# Mutating a minibinder against an ABM domain-containing protein

Target, an ABM domain-containing protein from Stappiaceae: MTEPCLELVVFKVKDADKARLARRAAQDTVSTYDGFLSWTAYEACEDKGLFADVVLWRDLNAAKAAADKVMKDPGFKAIMAEIDGLVTMSHYQADRTVTADAVAA

Starting binder: MKFETAEEVREAARERYAQYKRQGVEDLDWEMGHLADFYVAMNTEDDGLEPDEVTEAVYEAYRELKEEDQ

The predicted pose of the binder on its target:
């Protein structure tokens, strides 16, 4: 059993409102892909139009297969049209997760 | 995103290559190939570069940097 693979993409968008709608369509499309676990869509708190996609995949091979597939998927076209700059795009393996003790709260 | 010149694409690709090298990415061929596809998909303006010009600029930068690292 391997730990989930993180795909982290940080990017700038032309129009945040259009990008949000296009991103929903992209999430609906990509959520059907083999090995997909989750996609949390973030926006920078203090930099308008800077977005971060935190996507978890079963493993690196699933993430890479998905990356190849998504570039040909019409459901991804609208978000790609809104991207105005790429800050980073890489895959990561989890090392250690520490969470707050909700019982102690 | 609009790349107006092939040099803009090469410069952007060099920056990504440097980041991937610092990370220790094992399969640079895959990463740079995916990057080329990503840049093509981002480049939607009619008066910019054609898709194959974007792709060639990425691979030209990659080929040159790979040879320098030999």
């Amino acid at each position: 059993m391997t730990e989930p693979c993180l795909e982290l993409v940080v990017f700038k968008v032309k129009d945040a409102d259009k990008a949000r709608l296009a991103r929903r369509a992209a999430q609906d499309t990509v959520s059907t892909y083999d090995g997909f676990l989750s996609w949390t869509a973030y926006e920078a708190c203090e930099d308008k139009g800077l977005f971060a996609d935190v996507v978890l995949w079963r493993d690196l091979n699933a993430a890479k297969a998905a990356a190849d597939k998504v570039m040909k998927d019409p459901g991804f076209k609208a978000i790609m049209a809104e991207i105005d700059g790429l800050v980073t795009m890489s895959h990561y393996q989890a090392d250690r997760t520490v969470t707050a003790d909700a019982v102690a709260a | 995103m609009k790349f107006e010149t092939a040099e803009e694409v090469r410069e952007a690709a060099r920056e990504r290559y440097a980041q991937y090298k610092r990370q220790g990415v094992e399969d640079l061929d895959w990463e740079m190939g995916h990057l080329a596809d990503f840049y093509v998909a981002m480049n939607t303006e009619d008066d910019g570069l054609e898709p194959d010009e974007v792709t060639e600029a990425v691979y030209e930068a990659y080929r040159e940097l790979k040879e320098e690292d030999q």

All structures and binding effects here are computed rather than measured, and may be mistaken.

## Design 1: p.Tyr20Phe and p.Glu31Arg

In the starting binder, our incumbent, Tyr20 on helix 1 hydrogen-bonds to the backbone of target Met89, while Glu31 on helix 2 grazes target Lys64 and His91. The mutant ranks worse. Arg31 hydrogen-bonds to Met89 and His91, but Phe20 has no hydroxyl and only brushes Met89. That lost bond may matter, as may a new approach of binder Asp37 to the like-charged target Asp68.

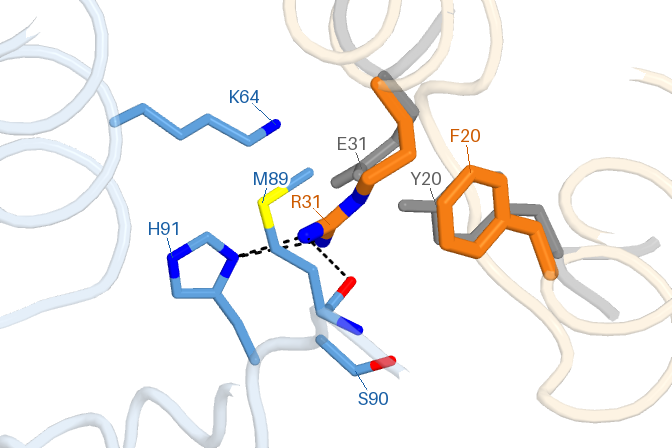
Mutations p.Tyr20Phe and p.Glu31Arg near target Lys64, Met89, Ser90 and His91, with old side chains gray, new ones orange and target residues blue. Throughout, dashed lines are the polar contacts of just the one model drawn; the text goes by what most predictions agree on, which may be fewer bonds.

## Design 2: p.Gln19Lys and p.Glu45Arg

Gln19, on helix 1, hydrogen-bonds to target Thr88, and Glu45, in a loop, forms a salt bridge with target Lys14. The predicted effect is negative. Lys19 bonds to the target's Val87 backbone instead, Arg45 finds no lasting partner, and binder Tyr20 loses its backbone bond. Reversing the charge opposite a lysine plausibly contributes.

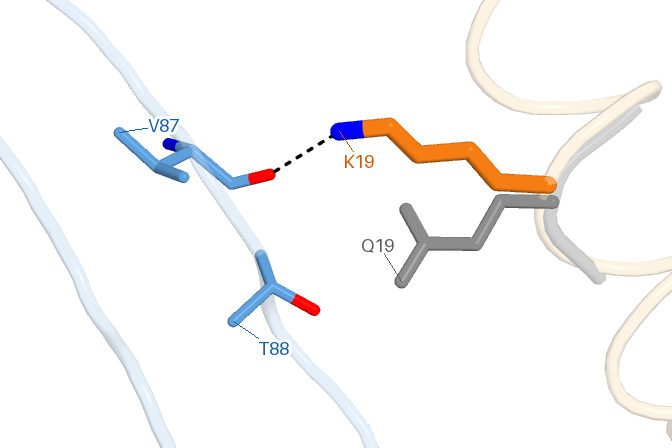
Mutation p.Gln19Lys beside target Val87 and Thr88.

## Design 3: p.Tyr20Trp and p.Asp37Glu

Tyr20 bonds to the target's Met89 backbone, and Asp37, on helix 2, just reaches target Met71. This design outperforms the incumbent in silico and replaces it. Trp20 keeps the backbone bond and adds one to target Ser90, while the longer Glu37 lies against Met71, though close to the acidic target Asp68. Either gain could outweigh that repulsion.

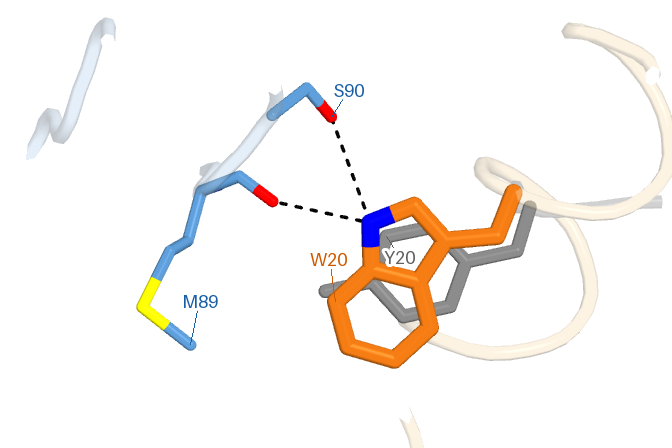
Mutation p.Tyr20Trp beside target Met89 and Ser90.

## Design 4: p.Arg16Val and p.Thr44Val

Arg16, on helix 1, rests on target Leu86 and bonds to the Val87 backbone, while the loop residue Thr44 touches target Ala81. The mutant is expected to be a much weaker binder. No reliable complex emerges, so there are no contacts to interpret. Valine is short and a poor helix former, which could matter at 16, but either mutation may be responsible.

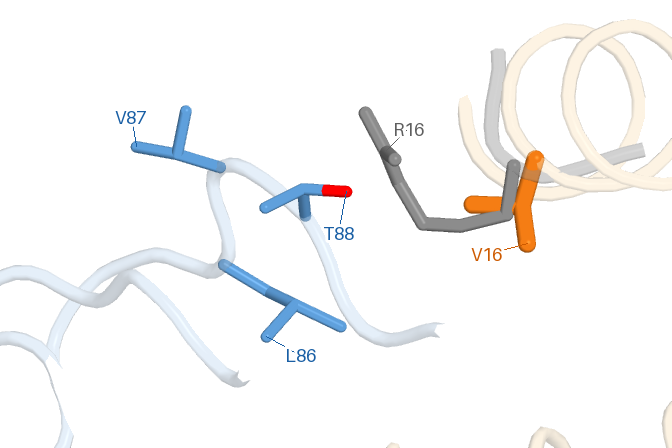
Mutation p.Arg16Val near target Leu86, Val87 and Thr88.

## Design 5: p.Ala12Leu

Ala12 sits on helix 1 without any persistent target contact. The mutation is predicted to be beneficial and is carried forward. Leu12 makes no such contact either, and binder Met1 loses its backbone bond to target Ile83, so the contacts do not explain the gain. Better packing within the binder is one guess.

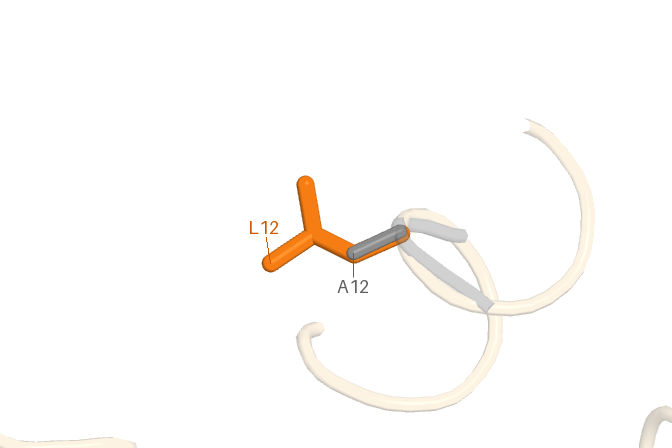
Mutation p.Ala12Leu, with no target residue close enough to draw.

## Design 6: p.Glu31Leu and p.Phe38Val

Glu31 skims target Met89 and His91, while Phe38, on helix 2, nestles among target Met80, Ile83, Leu86 and Met89. The design ranks far worse. Leu31 makes no stable contact, Val38 reaches only target Met71 and Met80, and binder Arg16 and Trp20 lose their bonds to target Val87 and Ser90, respectively. Valine is probably too small for this hydrophobic patch.

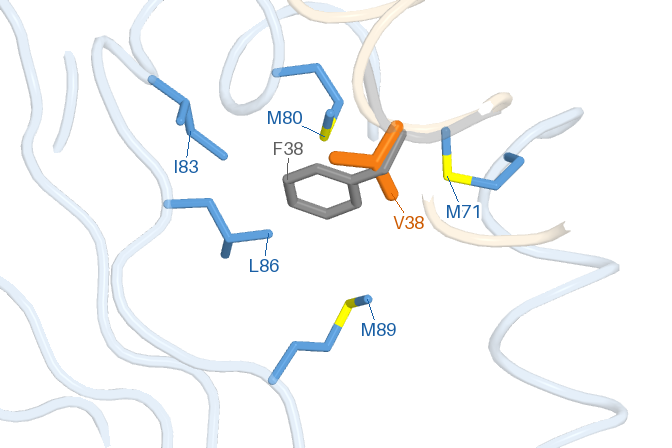
Mutation p.Phe38Val among target Met71, Met80, Ile83, Leu86 and Met89.

## Design 7: p.Arg16Tyr and p.Phe38Glu

Here the starting contacts are Arg16's bond to the target's Val87 backbone and Phe38's seat in the hydrophobic patch. The pair is predicted to be strongly deleterious. Tyr16 lies along target Leu86, Thr88 and Met89 and bonds to the Thr88 backbone, but Glu38 touches only target Met71 and Met89. Placing a carboxylate among nonpolar side chains likely costs more than the tyrosine returns.

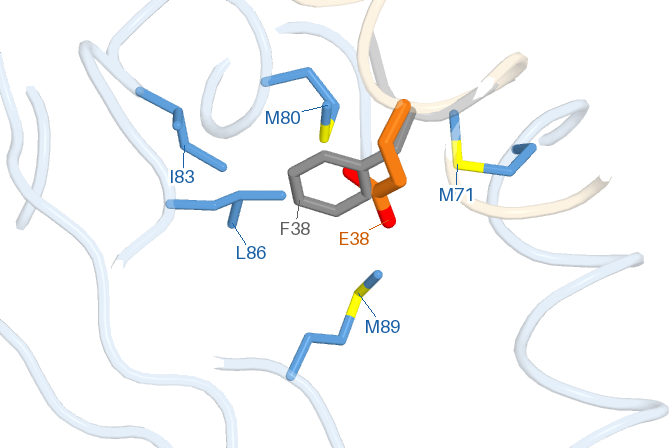
Mutation p.Phe38Glu among target Met71, Met80, Ile83, Leu86 and Met89.

## Design 8: p.Gln19Leu and p.Phe38Asn

Gln19 supplies the hydrogen bond to target Thr88, and Phe38 covers the patch around target Leu86. The mutant underperforms badly in silico, and its placement on the target is uncertain. Leucine's side chain cannot hydrogen-bond and asparagine is small and polar, so each mutation may remove something useful.

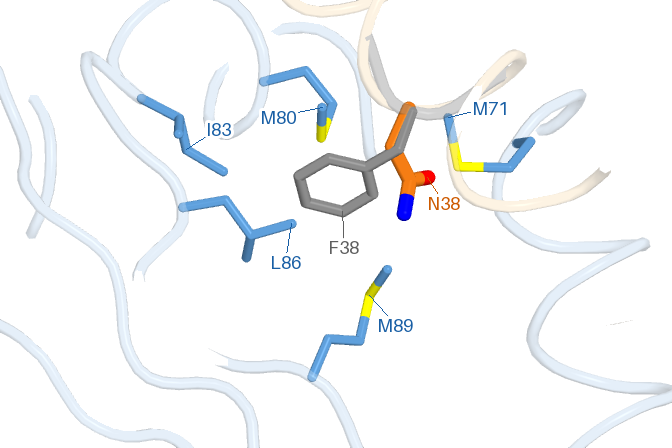
Mutation p.Phe38Asn, laid onto the earlier design's pose, among target Met71, Met80, Ile83, Leu86 and Met89.

## Design 9: p.Glu37Tyr and p.Phe38Met

Glu37 sits near the like charge of target Asp68, with Phe38 next door in the patch. The predicted effect is strongly negative. Tyr37 removes the repulsion and leans on target Met71, while Met38 keeps target Met80 and Met89 but gives up Ile83 and Leu86. This suggests that hydrophobicity alone is insufficient at 38, although the tyrosine could share the blame.

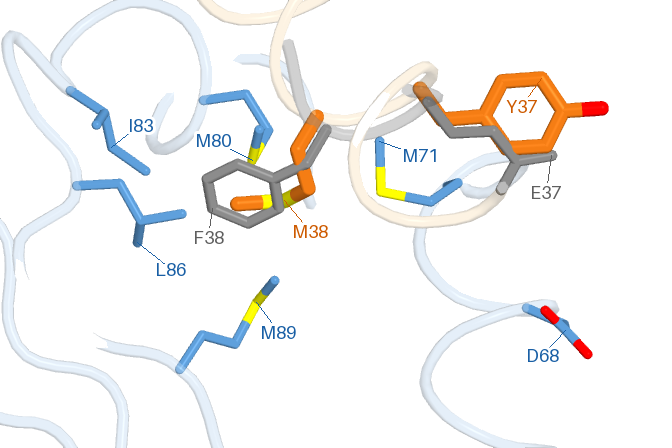
Mutations p.Glu37Tyr and p.Phe38Met near target Asp68, Met71, Met80, Ile83, Leu86 and Met89.

## Design 10: p.Arg16Leu and p.Ala41Gly

Arg16 bonds to the target's Val87 backbone, and Ala41, on helix 2, rests against target Met80. The mutant is expected to be a stronger binder and becomes the incumbent. Leu16 only brushes the target strand from Leu86 to Met89, and Gly41 scarcely meets Met80, but binder Gln19 takes over the Val87 bond. Perhaps the smaller residues let their neighbors settle against the target.

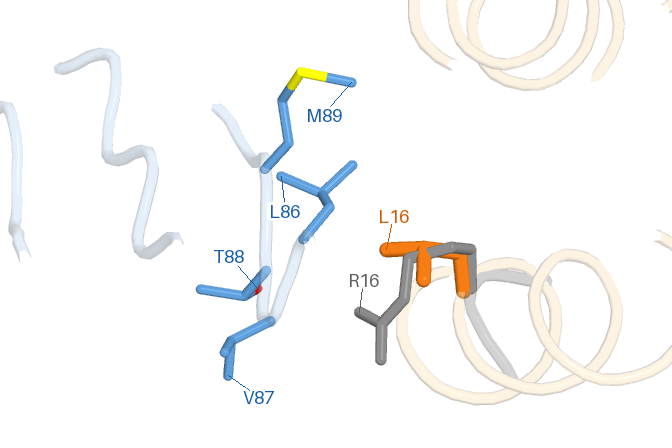
Mutation p.Arg16Leu along target Leu86, Val87, Thr88 and Met89.

## Design 11: p.Gln23Asn and p.Phe38His

Gln23, on helix 1, hydrogen-bonds to target Ser90, while Phe38 occupies the hydrophobic patch. This design ranks worse. The shorter Asn23 loses its bond, and His38 contacts target Met71, Met80, Leu86 and Met89 but misses Ile83. The setback is milder than with the earlier Phe38 replacements, perhaps because a flat ring survives, though the accompanying mutations differ.

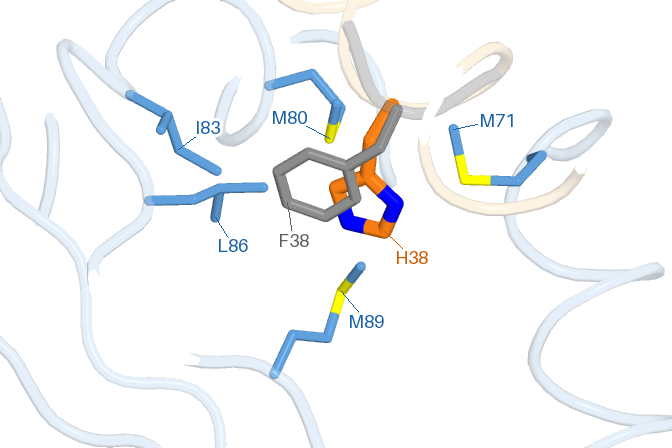
Mutation p.Phe38His among target Met71, Met80, Ile83, Leu86 and Met89.

## Design 12: p.Leu16Gln and p.Gly41Ala

Leu16 lightly touches the target strand from Leu86 to Met89, and Gly41 is at the fringe of target Met80. The combination is predicted to be deleterious. Gln16 skims the same strand, and Ala41 restores packing against Met80. The contacts offer no explanation; the preference could be for leucine at 16, glycine at 41, or both.

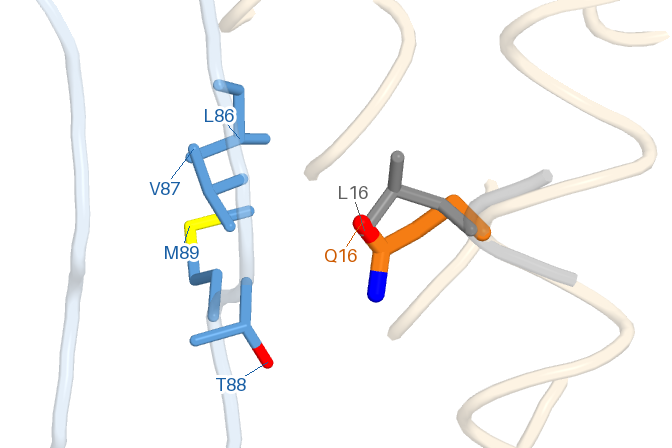
Mutation p.Leu16Gln along target Leu86, Val87, Thr88 and Met89.

## Design 13: p.Glu31Asn and p.Met42Pro

Glu31 grazes target Lys64, and Met42, on helix 2, lies over target Ile83 and Gly85. The design falls far behind the incumbent in silico. The binder shifts: Asn31 brushes target Met89, Pro42 meets target Met80, and the contacts of binder Trp20 with target Ser90 and binder His34 with Met89 disappear. Proline lacks a backbone NH and probably distorts the helix.

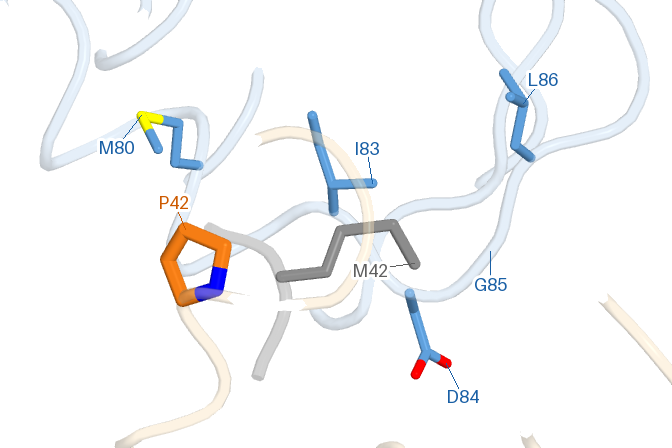
Mutation p.Met42Pro near target Met80, Ile83, Gly85 and Leu86.

## Design 14: p.Met42Ile

Met42, which covers target Ile83 and Gly85, now changes alone. The mutation is predicted to be roughly neutral, and the incumbent stays. Ile42 keeps Ile83 and trades Gly85 for target Met80. Binder Glu45 regains its salt bridge with target Lys14, while binder Trp30 loses a hydrogen bond to target Asp68. A similarly sized hydrophobic residue seems acceptable here.

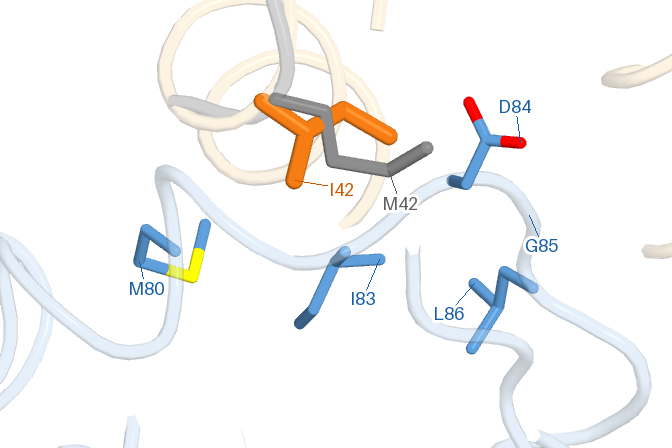
Mutation p.Met42Ile near target Met80, Ile83, Gly85 and Leu86.

## Design 15: p.Trp30His and p.Met42Trp

Trp30, on helix 2, lies against target Lys64, Ala67 and His91 and bonds to Asp68, while Met42 covers target Ile83 and Gly85. A much weaker binder is expected, and no trustworthy docking emerges. Histidine may be too small to replace the indole at 30, tryptophan may be too bulky at 42, or both.

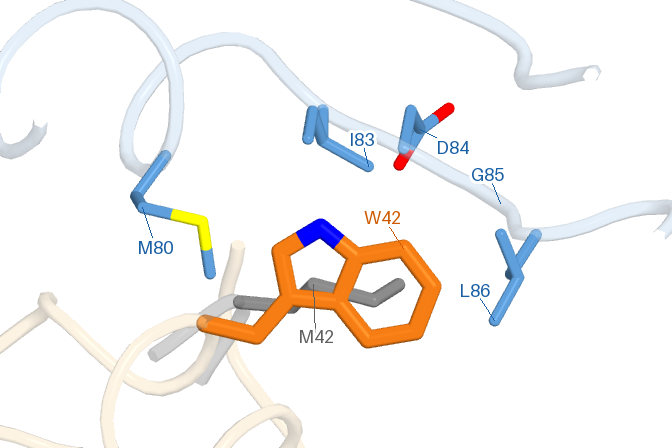
Mutation p.Met42Trp near target Met80, Ile83, Gly85 and Leu86.

## Design 16: p.Glu31Lys and p.Thr44Arg

Glu31 makes glancing contact with target Lys64, and Thr44 rests on target Ala81. The mutant ranks far worse. Lys31 bonds to the target's Met89 backbone and Arg44 still touches Ala81, so lost contacts are not the explanation. Added positive charge may be unwelcome near target Lys64, Lys14 and Lys77.

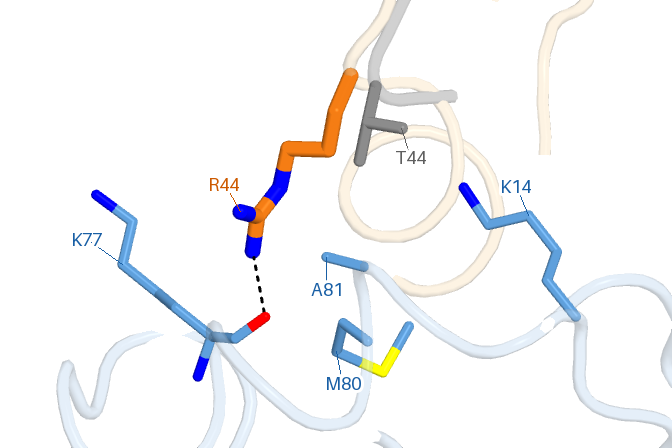
Mutation p.Thr44Arg near target Lys14, Lys77, Met80 and Ala81.

## Design 17: p.Leu16Ile

Leu16 skims the target strand from Leu86 to Met89. Its replacement underperforms in silico, even though Ile16 packs against target Leu86. Like valine, isoleucine branches at the beta carbon, which suits a helix less well and may offset the closer contact.

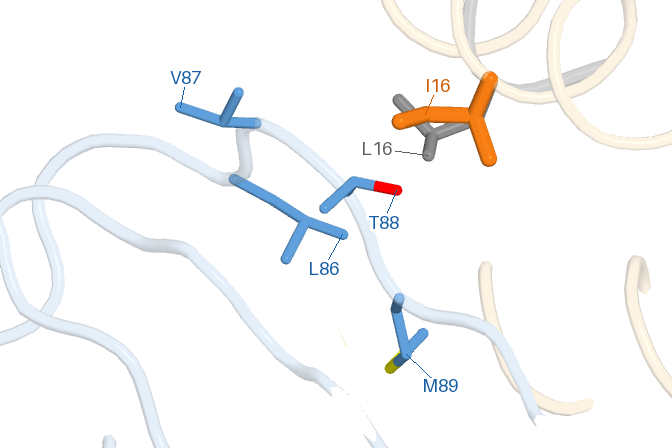
Mutation p.Leu16Ile along target Leu86, Val87, Thr88 and Met89.

## What the predictions favor

The best overall is design 10, which carries p.Ala12Leu, p.Arg16Leu, p.Tyr20Trp, p.Asp37Glu and p.Ala41Gly. It ranks far better than the start, and its interface is predicted with confidence.

Final binder: MKFETAEEVRELARELYAQWKRQGVEDLDWEMGHLAEFYVGMNTEDDGLEPDEVTEAVYEAYRELKEEDQ

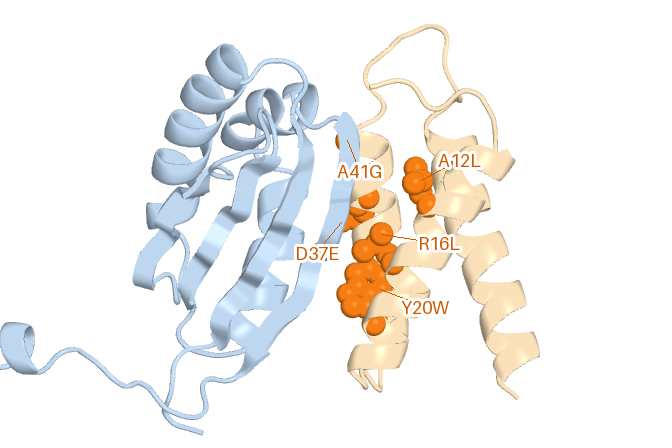
The final complex, with the target pale blue, the binder pale orange and side chains that differ from the start as orange spheres.

The predictions favor hydrogen bonds from helix 1 to the target strand: binder Gln19 to Val87 and Thr88, Trp20 to Met89 and Ser90, and Gln23 to Ser90. These positions appear to need polar groups with enough reach. Leucine is preferred to alanine at 12 and to isoleucine at 16, despite little or no target contact.

Helix 2 provides most of the packing. Binder Phe38 fits target Met80, Ile83, Leu86 and Met89, and every design replacing it ranks worse, although always with a second mutation. Binder Trp30 and His34 cover the target helix around Ala67, and position 42 accepts a medium hydrophobic side chain, methionine or isoleucine. Glu37 and Gly41 are retained, but neither is tested alone.

On the evidence of paired mutations, the predictions argue against small, polar or flexible residues at 38, a smaller ring at 30, proline or tryptophan at 42, and positive charge at 31, 44 or 45, near the target's lysines.